# Binder design against a Nitrososphaerota glucose-1-phosphate adenylyltransferase

Target, glucose-1-phosphate adenylyltransferase from Nitrososphaerota (possibly a single domain): MYGDTIFDFSLRNMIKQHKAKKAFTTMSLYEYKTNLEYGVINTSKTGKVTSWEEKPEIKANINMGCYVMEPGILKYIPKNKPYGMDDVIKKAMKNKKLVSSFITKKGFMDIGNKESYKQANEEFTKKSRKRQK

Starting design, an 87-residue minibinder: SRYPRSRALREAAAKMSGREVMEMLAAEPDRARRNEIARIAKEERLKRPGLSPARRRMIEEALRIGAEDPEPVAVVDEDGDDPFLLQ

Here is the predicted structure of the unmutated complex.
Amino acid sequence: MYGDTIFDFSLRNMIKQHKAKKAFTTMSLYEYKTNLEYGVINTSKTGKVTSWEEKPEIKANINMGCYVMEPGILKYIPKNKPYGMDDVIKKAMKNKKLVSSFITKKGFMDIGNKESYKQANEEFTKKSRKRQK
Amino acid sequence: SRYPRSRALREAAAKMSGREVMEMLAAEPDRARRNEIARIAKEERLKRPGLSPARRRMIEEALRIGAEDPEPVAVVDEDGDDPFLLQ
């Protein structure tokens, strides 16, 4: 969670949704929307133009780094090794634990998030190879 | 119980990581005692220096929720040194 940035989301509603869905983990996500400045052209495998979208809207769900977790998550956290939350959540999913999302729509456009927004957009547009993690 | 009195529990909680608190909660079979552990842990965390305003606000909200609904869950802030602080 960003320290000086205010997100207008309700922890109370996040916990309520978590319990109502019987989730093992719930992730806070911000729904980000922007328009590309260009036309987007789709092609077939043979290179035929199949569609044209002028300045289309793209949507991305940005991880806000706040989670609600059942205490059983401890089983997936290594005791003596460095770890990231992505590895912990992947292990939980492999063991058929429900990981749900809590999506917020307001409050993200505070000043401190412009650099994170820029970084996320750049990663989204240039992501073309698998990333080992 | 390993922490039968609130004073002893509070002294321990003042020094515990969020992971240690979660382990204590997982080992405690009594619901009322789990709620007390979670409450005291959050209260002691609020006394520590260096909390960001956002993290302080999350802990304070979790305290209010715990008073109304005593089934604890972990509230995790990945950006902190001790991500499992918010229960």

The site centred on a target strand and the helices beside it. The binder's only strand paired with it, A74 and V76 making backbone hydrogen bonds to target M69 and Y67, and E78 extending the pairing to target G65. The binder's helix 4 lay against target L11, R12 and I15, while helix 2 reached target L74 and I77.

All structures and outcomes here were computed rather than measured, and experiments might disagree. Each round made two binder edits to the baseline, the best design up to that point, so no edit was tested alone.

## The strand and helix 4

Round 1 made R34Q/A74L. R34, in helix 3, had no lasting contact, while A74 paired with target M69 and rested against it. The result was a better predicted binder and became the baseline. In a shifted pose, L74 kept the backbone bond and extended to target P71 and L74, which Q34 only grazed. Binder L25 and R31 joined the same patch, although R19 lost contacts around target I77. Leucine probably covered a nonpolar surface that alanine was too short to reach.

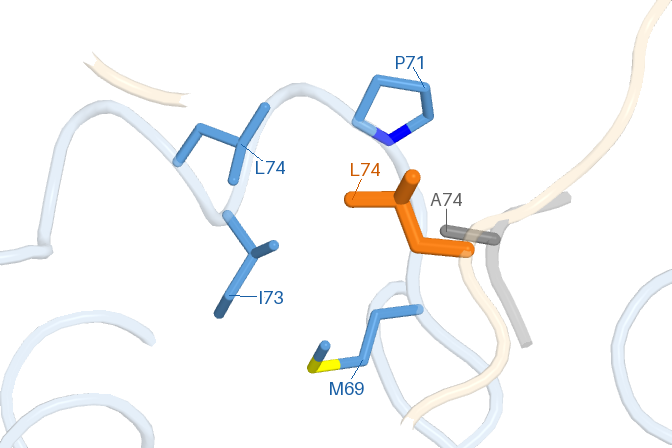
A74L beside target M69, P71, I73 and L74, with the old side chain gray, the new one orange and target residues blue. In every panel, a dashed line is a polar contact in that particular model; the text follows the consensus of the predictions, so the two can differ.

Round 2 tried R55W/E61M in helix 4. R55 had hydrogen-bonded to the backbone of target M1, and E61 had lain against target L11 while forming a salt bridge with target R12. This design was predicted to bind more weakly. The pose moved, W55 only brushed target F7, and M61 kept just the L11 contact. Two polar interactions had apparently been traded for little new packing.

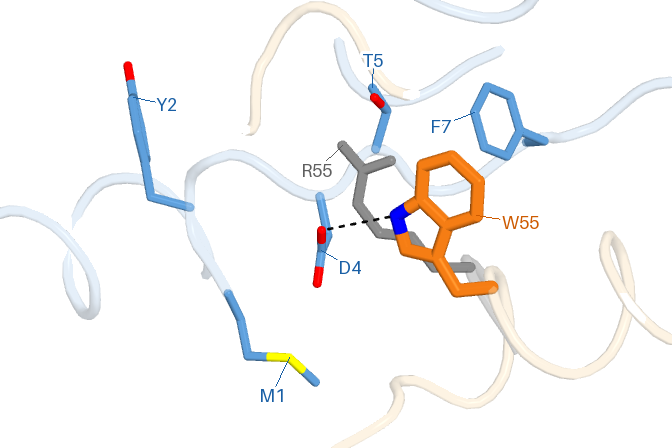
R55W near target M1, D4 and F7.

In round 3, the edits were L74V/F84Y. Binder L74 had covered target M69, P71 and L74, and F84, in the tail, had rested on target Y83 and M85. Predicted binding weakened. In the altered pose, V74 lost the backbone bond and only skimmed target Y67 and V68, while Y84 found no stable partner. Loosening two nonpolar contacts likely outweighed a new salt bridge from R57 to target D4.

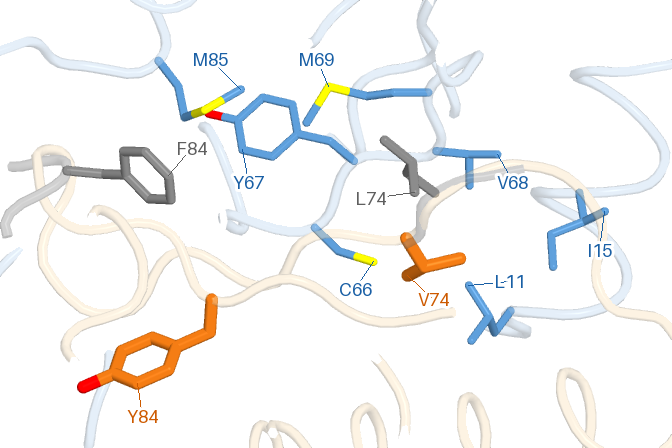
L74V/F84Y with target Y67, V68, M69 and M85.

Round 4 combined I65L/L74A. I65, in helix 4, had touched target L11, R12 and I15, and binder L74 had occupied the patch by target P71. The pair gave a poorer predicted binder. L65 kept all three partners, but the pose shifted, A74 made only glancing contact with target Y67, and E61 lost its salt bridge. The shorter side chain at 74 seemed the likelier cause.

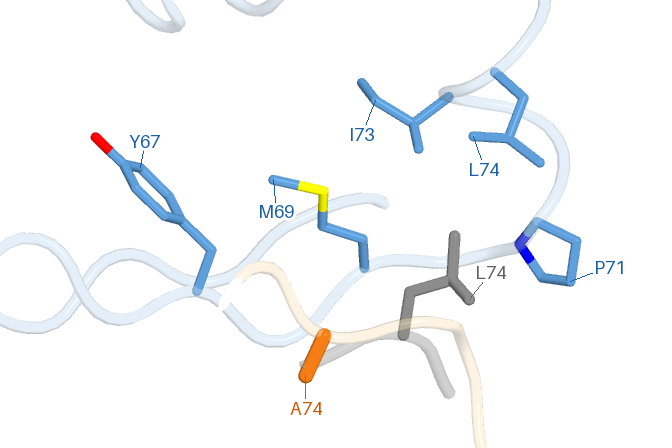
L74A with target Y67, M69, P71 and L74.

## Flanking helices and loops

Round 5 introduced S52R/G66A, in the loop before helix 4 and within that helix. Neither old residue had touched the target consistently. The design was predicted to bind more tightly, and both edits were carried forward. R52 formed a salt bridge with target E123, and M58 gained contact with target F9. A66 made no contact but may have steadied the helix, since alanine favors that shape more than glycine does.

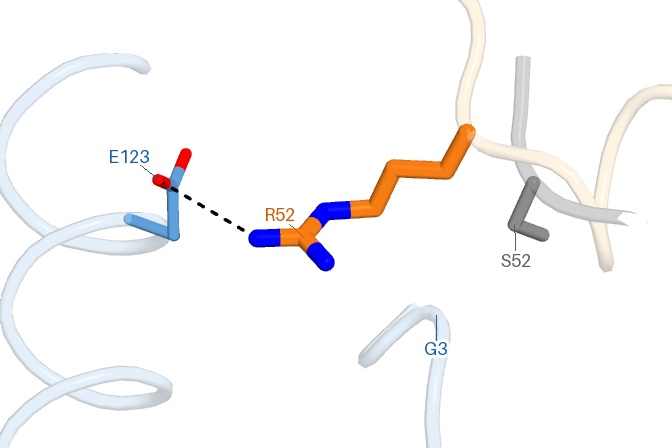
S52R with target G3 and E123.

L25I/E68H followed in round 6. L25, in helix 2, had leaned on target L74, and E68, in helix 4, had formed a salt bridge with target R12. The variant was a poorer predicted binder. Neither new residue held a contact. Isoleucine, branched close to the backbone, may have lacked the reach, and mostly neutral histidine offered no opposite charge to the arginine.

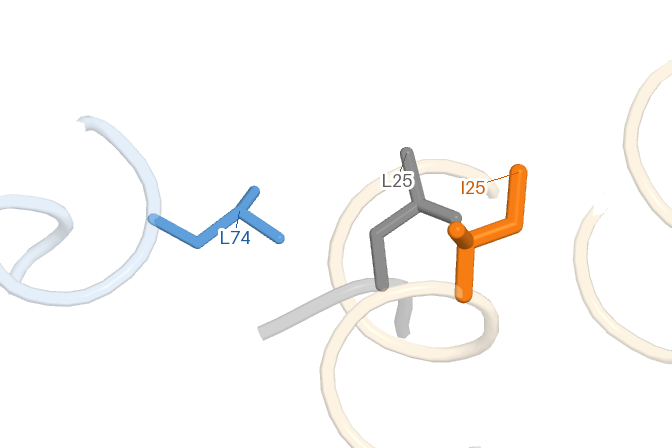
L25I next to target L74.

Round 7 made L74R/G80E, replacing the leucine on target M69, P71 and L74 and a loop glycine that had no regular partner. Binding was predicted to be weaker. With the pose displaced, R74 retained the backbone bond and its contact with M69 but left the other two residues, and E80 engaged nothing. A charged tip probably suited this nonpolar patch badly.

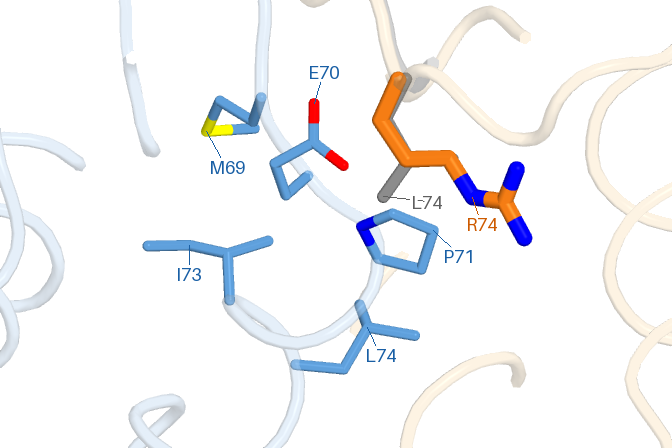
L74R with target M69, E70, P71 and L74.

Round 8 paired L74V/Q87S, changing the same leucine and the binder's terminal residue, which had been clear of the target. This was a poorer predicted binder. The pose shifted, and S87 remained unengaged. V74 held the backbone bond this time and touched target M69 and I73, but missed target P71 and L74. Strand pairing alone thus seemed insufficient without the longer side chain.

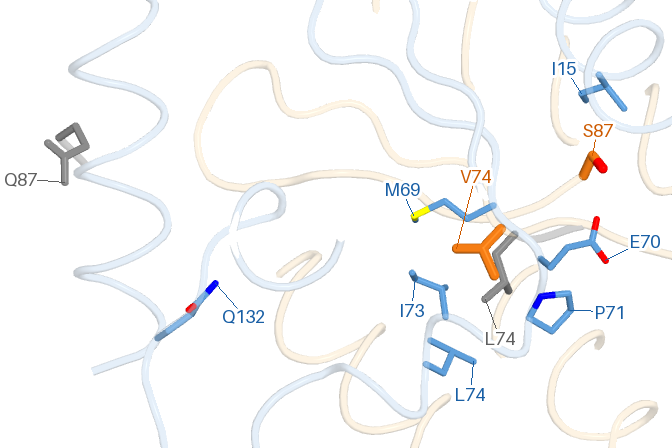
L74V/Q87S with target M69, P71, I73, L74 and Q132.

## Around target R12

Round 9 tested E61L/D79E. E61 had contacted target L11 and paired with target R12, whereas D79, in the loop after the strand, had no persistent contact. The design was predicted to bind more weakly. L61 stayed on L11, E79 added no contact, and binder R64 now sat close to target R12. Removing the acid may have cost a salt bridge and also left two positive charges poorly compensated.

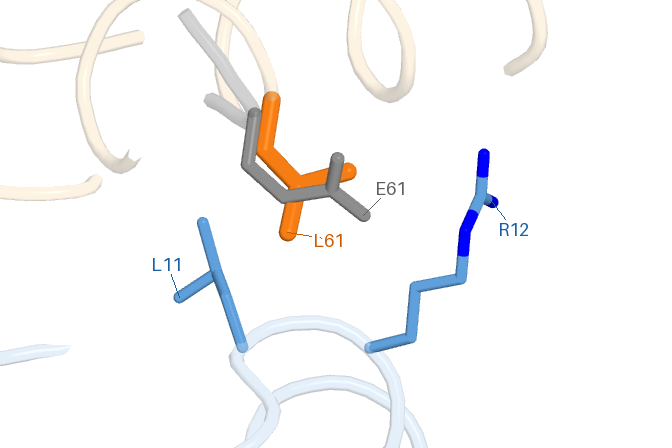
E61L with target L11 and R12.

In round 10 came R31F/E68R. R31, in helix 3, had rested on target P71, and E68 had been paired with target R12. The outcome was a much poorer predicted binder. The pose changed, and F31 still met P71, but R68 placed a positive charge near R12. Turning attraction into repulsion was the most plausible explanation.

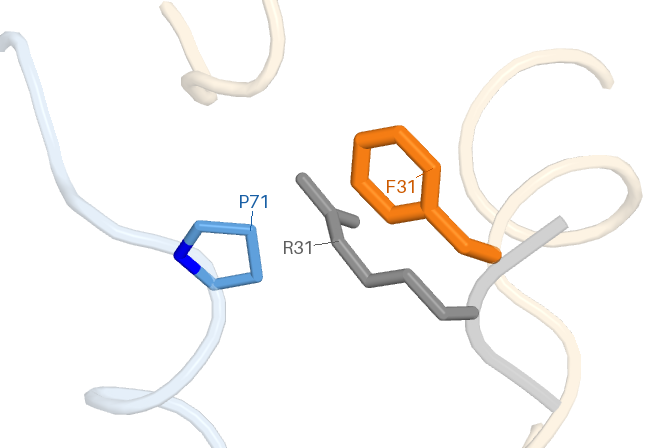
R31F beside target P71.

Round 11 made Q34M/E61Y. Q34 had only grazed target P71 and L74, while E61 had its L11 contact and R12 salt bridge. Predicted binding was weaker than the baseline's. M34 settled onto both of its neighbours, and Y61 lay against target L11 and R12, hydrogen-bonding to the latter. However, the pose moved, separating I65 from target L11 and V73 from target I15. The bulky, neutral ring may have replaced the acid poorly while crowding nearby packing.

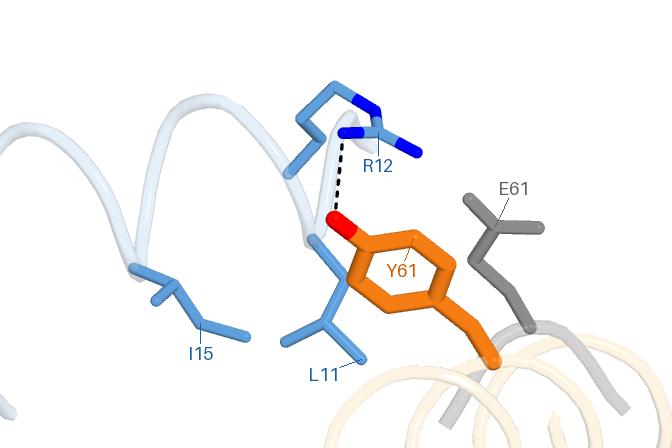
E61Y with target L11, R12 and I15.

## The nonpolar patches

Round 12 changed adjacent strand residues with L74W/V75P. The leucine had spanned target M69, P71 and L74, and V75 had touched target L11. The design was predicted to bind more weakly. In a shifted pose, W74 kept the backbone bond and reached target P71 and L74 but no longer lay against M69, while P75 still touched L11. The large ring may have fitted less well, or proline may have strained the strand.

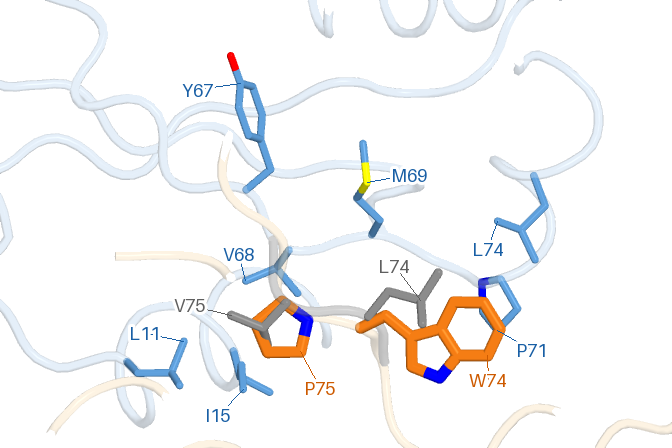
L74W/V75P with target L11, M69, P71 and L74.

Round 13 combined M22L/L74K. M22, in helix 2, had contacted target I77, and binder L74 had its usual three partners. Binding was predicted to be far weaker. L22 preserved the I77 contact, but the pose moved and K74 kept only the backbone bond. R19 also lost a hydrogen bond to the backbone of target K81. As with arginine, a charged residue at 74 probably left the nonpolar patch uncovered.

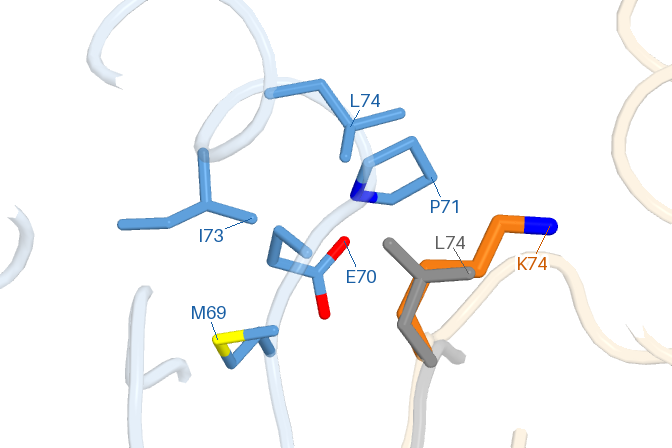
L74K with target M69, P71, I73 and L74.

M58Y/I65W, in round 14, put two aromatics on helix 4. M58 had sat against target F9 and C66, and I65 against target L11, R12 and I15. This produced a much poorer predicted binder. Y58 exchanged both partners for L11, W65 lost L11, and R19 lost its bond to target K81. The rings were likely too bulky for spaces that suited aliphatic side chains.

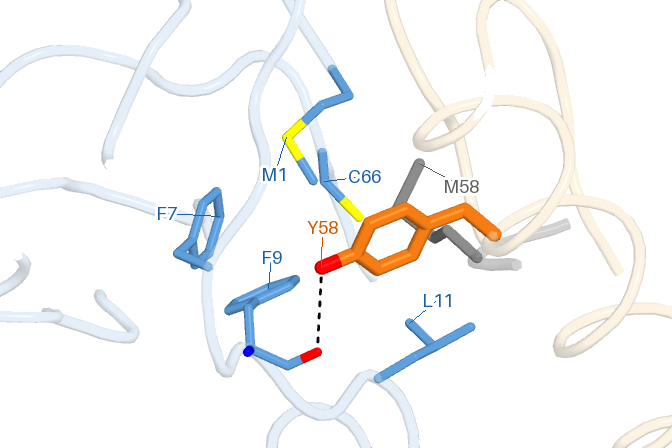
M58Y with target F7, F9, L11 and C66.

## The rim and the ends of the strand

Round 15 made A54L/R55K near the start of helix 4. A54 had touched target G3, and R55 had no stable contact in this baseline. Predicted binding was about the same, and the baseline was kept. L54 met target D4 instead, and K55 brushed target M1. These peripheral contacts appeared to matter little. R19's bond to target K81 disappeared here too, suggesting that its loss had not driven the earlier declines.

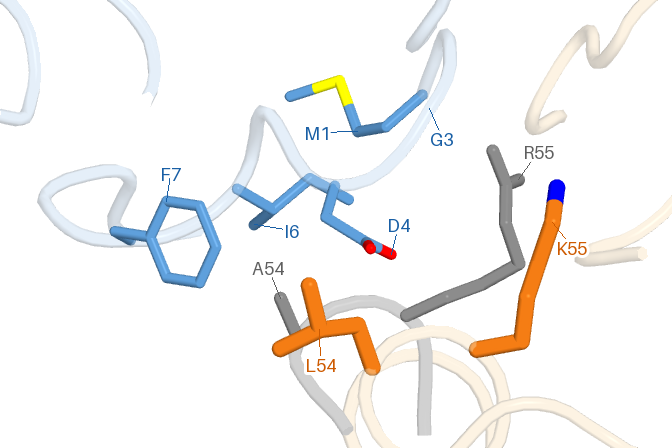
A54L/R55K with target M1, G3, D4 and F7.

Round 16 edited the tail with P83H/L86M. P83 had been free of the target, and L86 had rested on target R129. The design was a comparable predicted binder and was not carried forward. Neither new residue held a contact. As the pose shifted, R55 bonded to the backbone of target M64, V76 gained packing on target Y67, and R19 let go of target K81. Gains and losses may have cancelled.

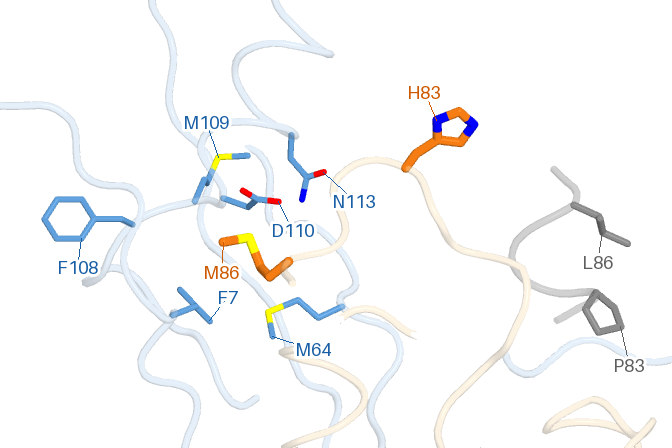
P83H/L86M near target F7, M64, F108 and D110, with the old binder laid onto the new pose.

Round 17 made V73P/D77I at either end of the strand. V73 had touched target I15 and V68, and D77 had only skimmed target G65. The design was predicted to bind more tightly and became the baseline. P73 kept only V68, I77 lightly touched target G65 and C66, and V76 gained packing on target Y67. These small changes did not clearly explain the gain. Proline may have stiffened the entry to the strand, and isoleucine favors a strand more than aspartate does.

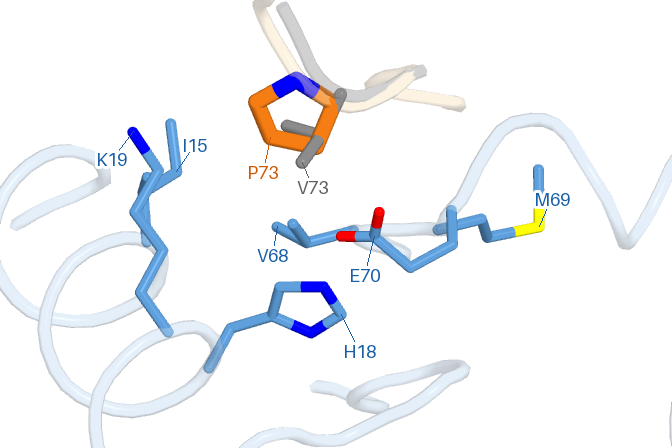
V73P with target I15, H18, K19 and V68.

## The resulting complex

The best design overall carried R34Q/S52R/G66A/V73P/A74L/D77I. It was a far better predicted binder than the starting design, with a confidently modelled interface.

Its sequence: SRYPRSRALREAAAKMSGREVMEMLAAEPDRARQNEIARIAKEERLKRPGLRPARRRMIEEALRIAAEDPEPPLVVIEDGDDPFLLQ

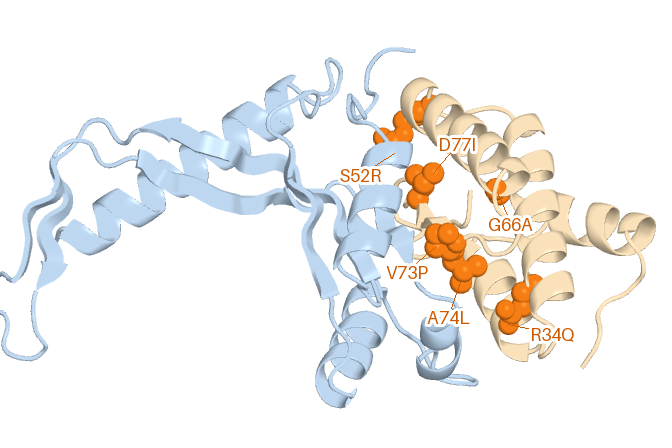
The whole complex, with the target pale blue, the binder pale orange and side chains that differ from the start as orange spheres.

## What the target wants

The predictions favored a binder strand paired with target M69, Y67 and G65 through positions 74, 76 and 78. Leucine suited position 74 best, being the only residue tried that covered target M69, P71 and L74 together. Designs with smaller, larger or positively charged residues there all fared worse, though each carried a second edit. Binder M22, L25 and R31 supported this side of the interface, and F84 rested on target M85.

On helix 4, the predictions favored aliphatic side chains at 58 and 65 against the surface formed by target F7, F9, L11 and I15, along with acids facing the target's basic helix. E68 paired with target R12, and D69 with target K19. Glutamate was also preferred at 61, although neither its salt bridge nor that of R52 persisted in the final model. Proline at 73 and isoleucine at 77 were favored as a pair, while the edits at 54, 55, 83 and 86 in the later baseline made little difference.

The changes to avoid, by these predictions, were positive charge near target R12, lysine or arginine at 74, and bulky aromatics at 58 and 65 together.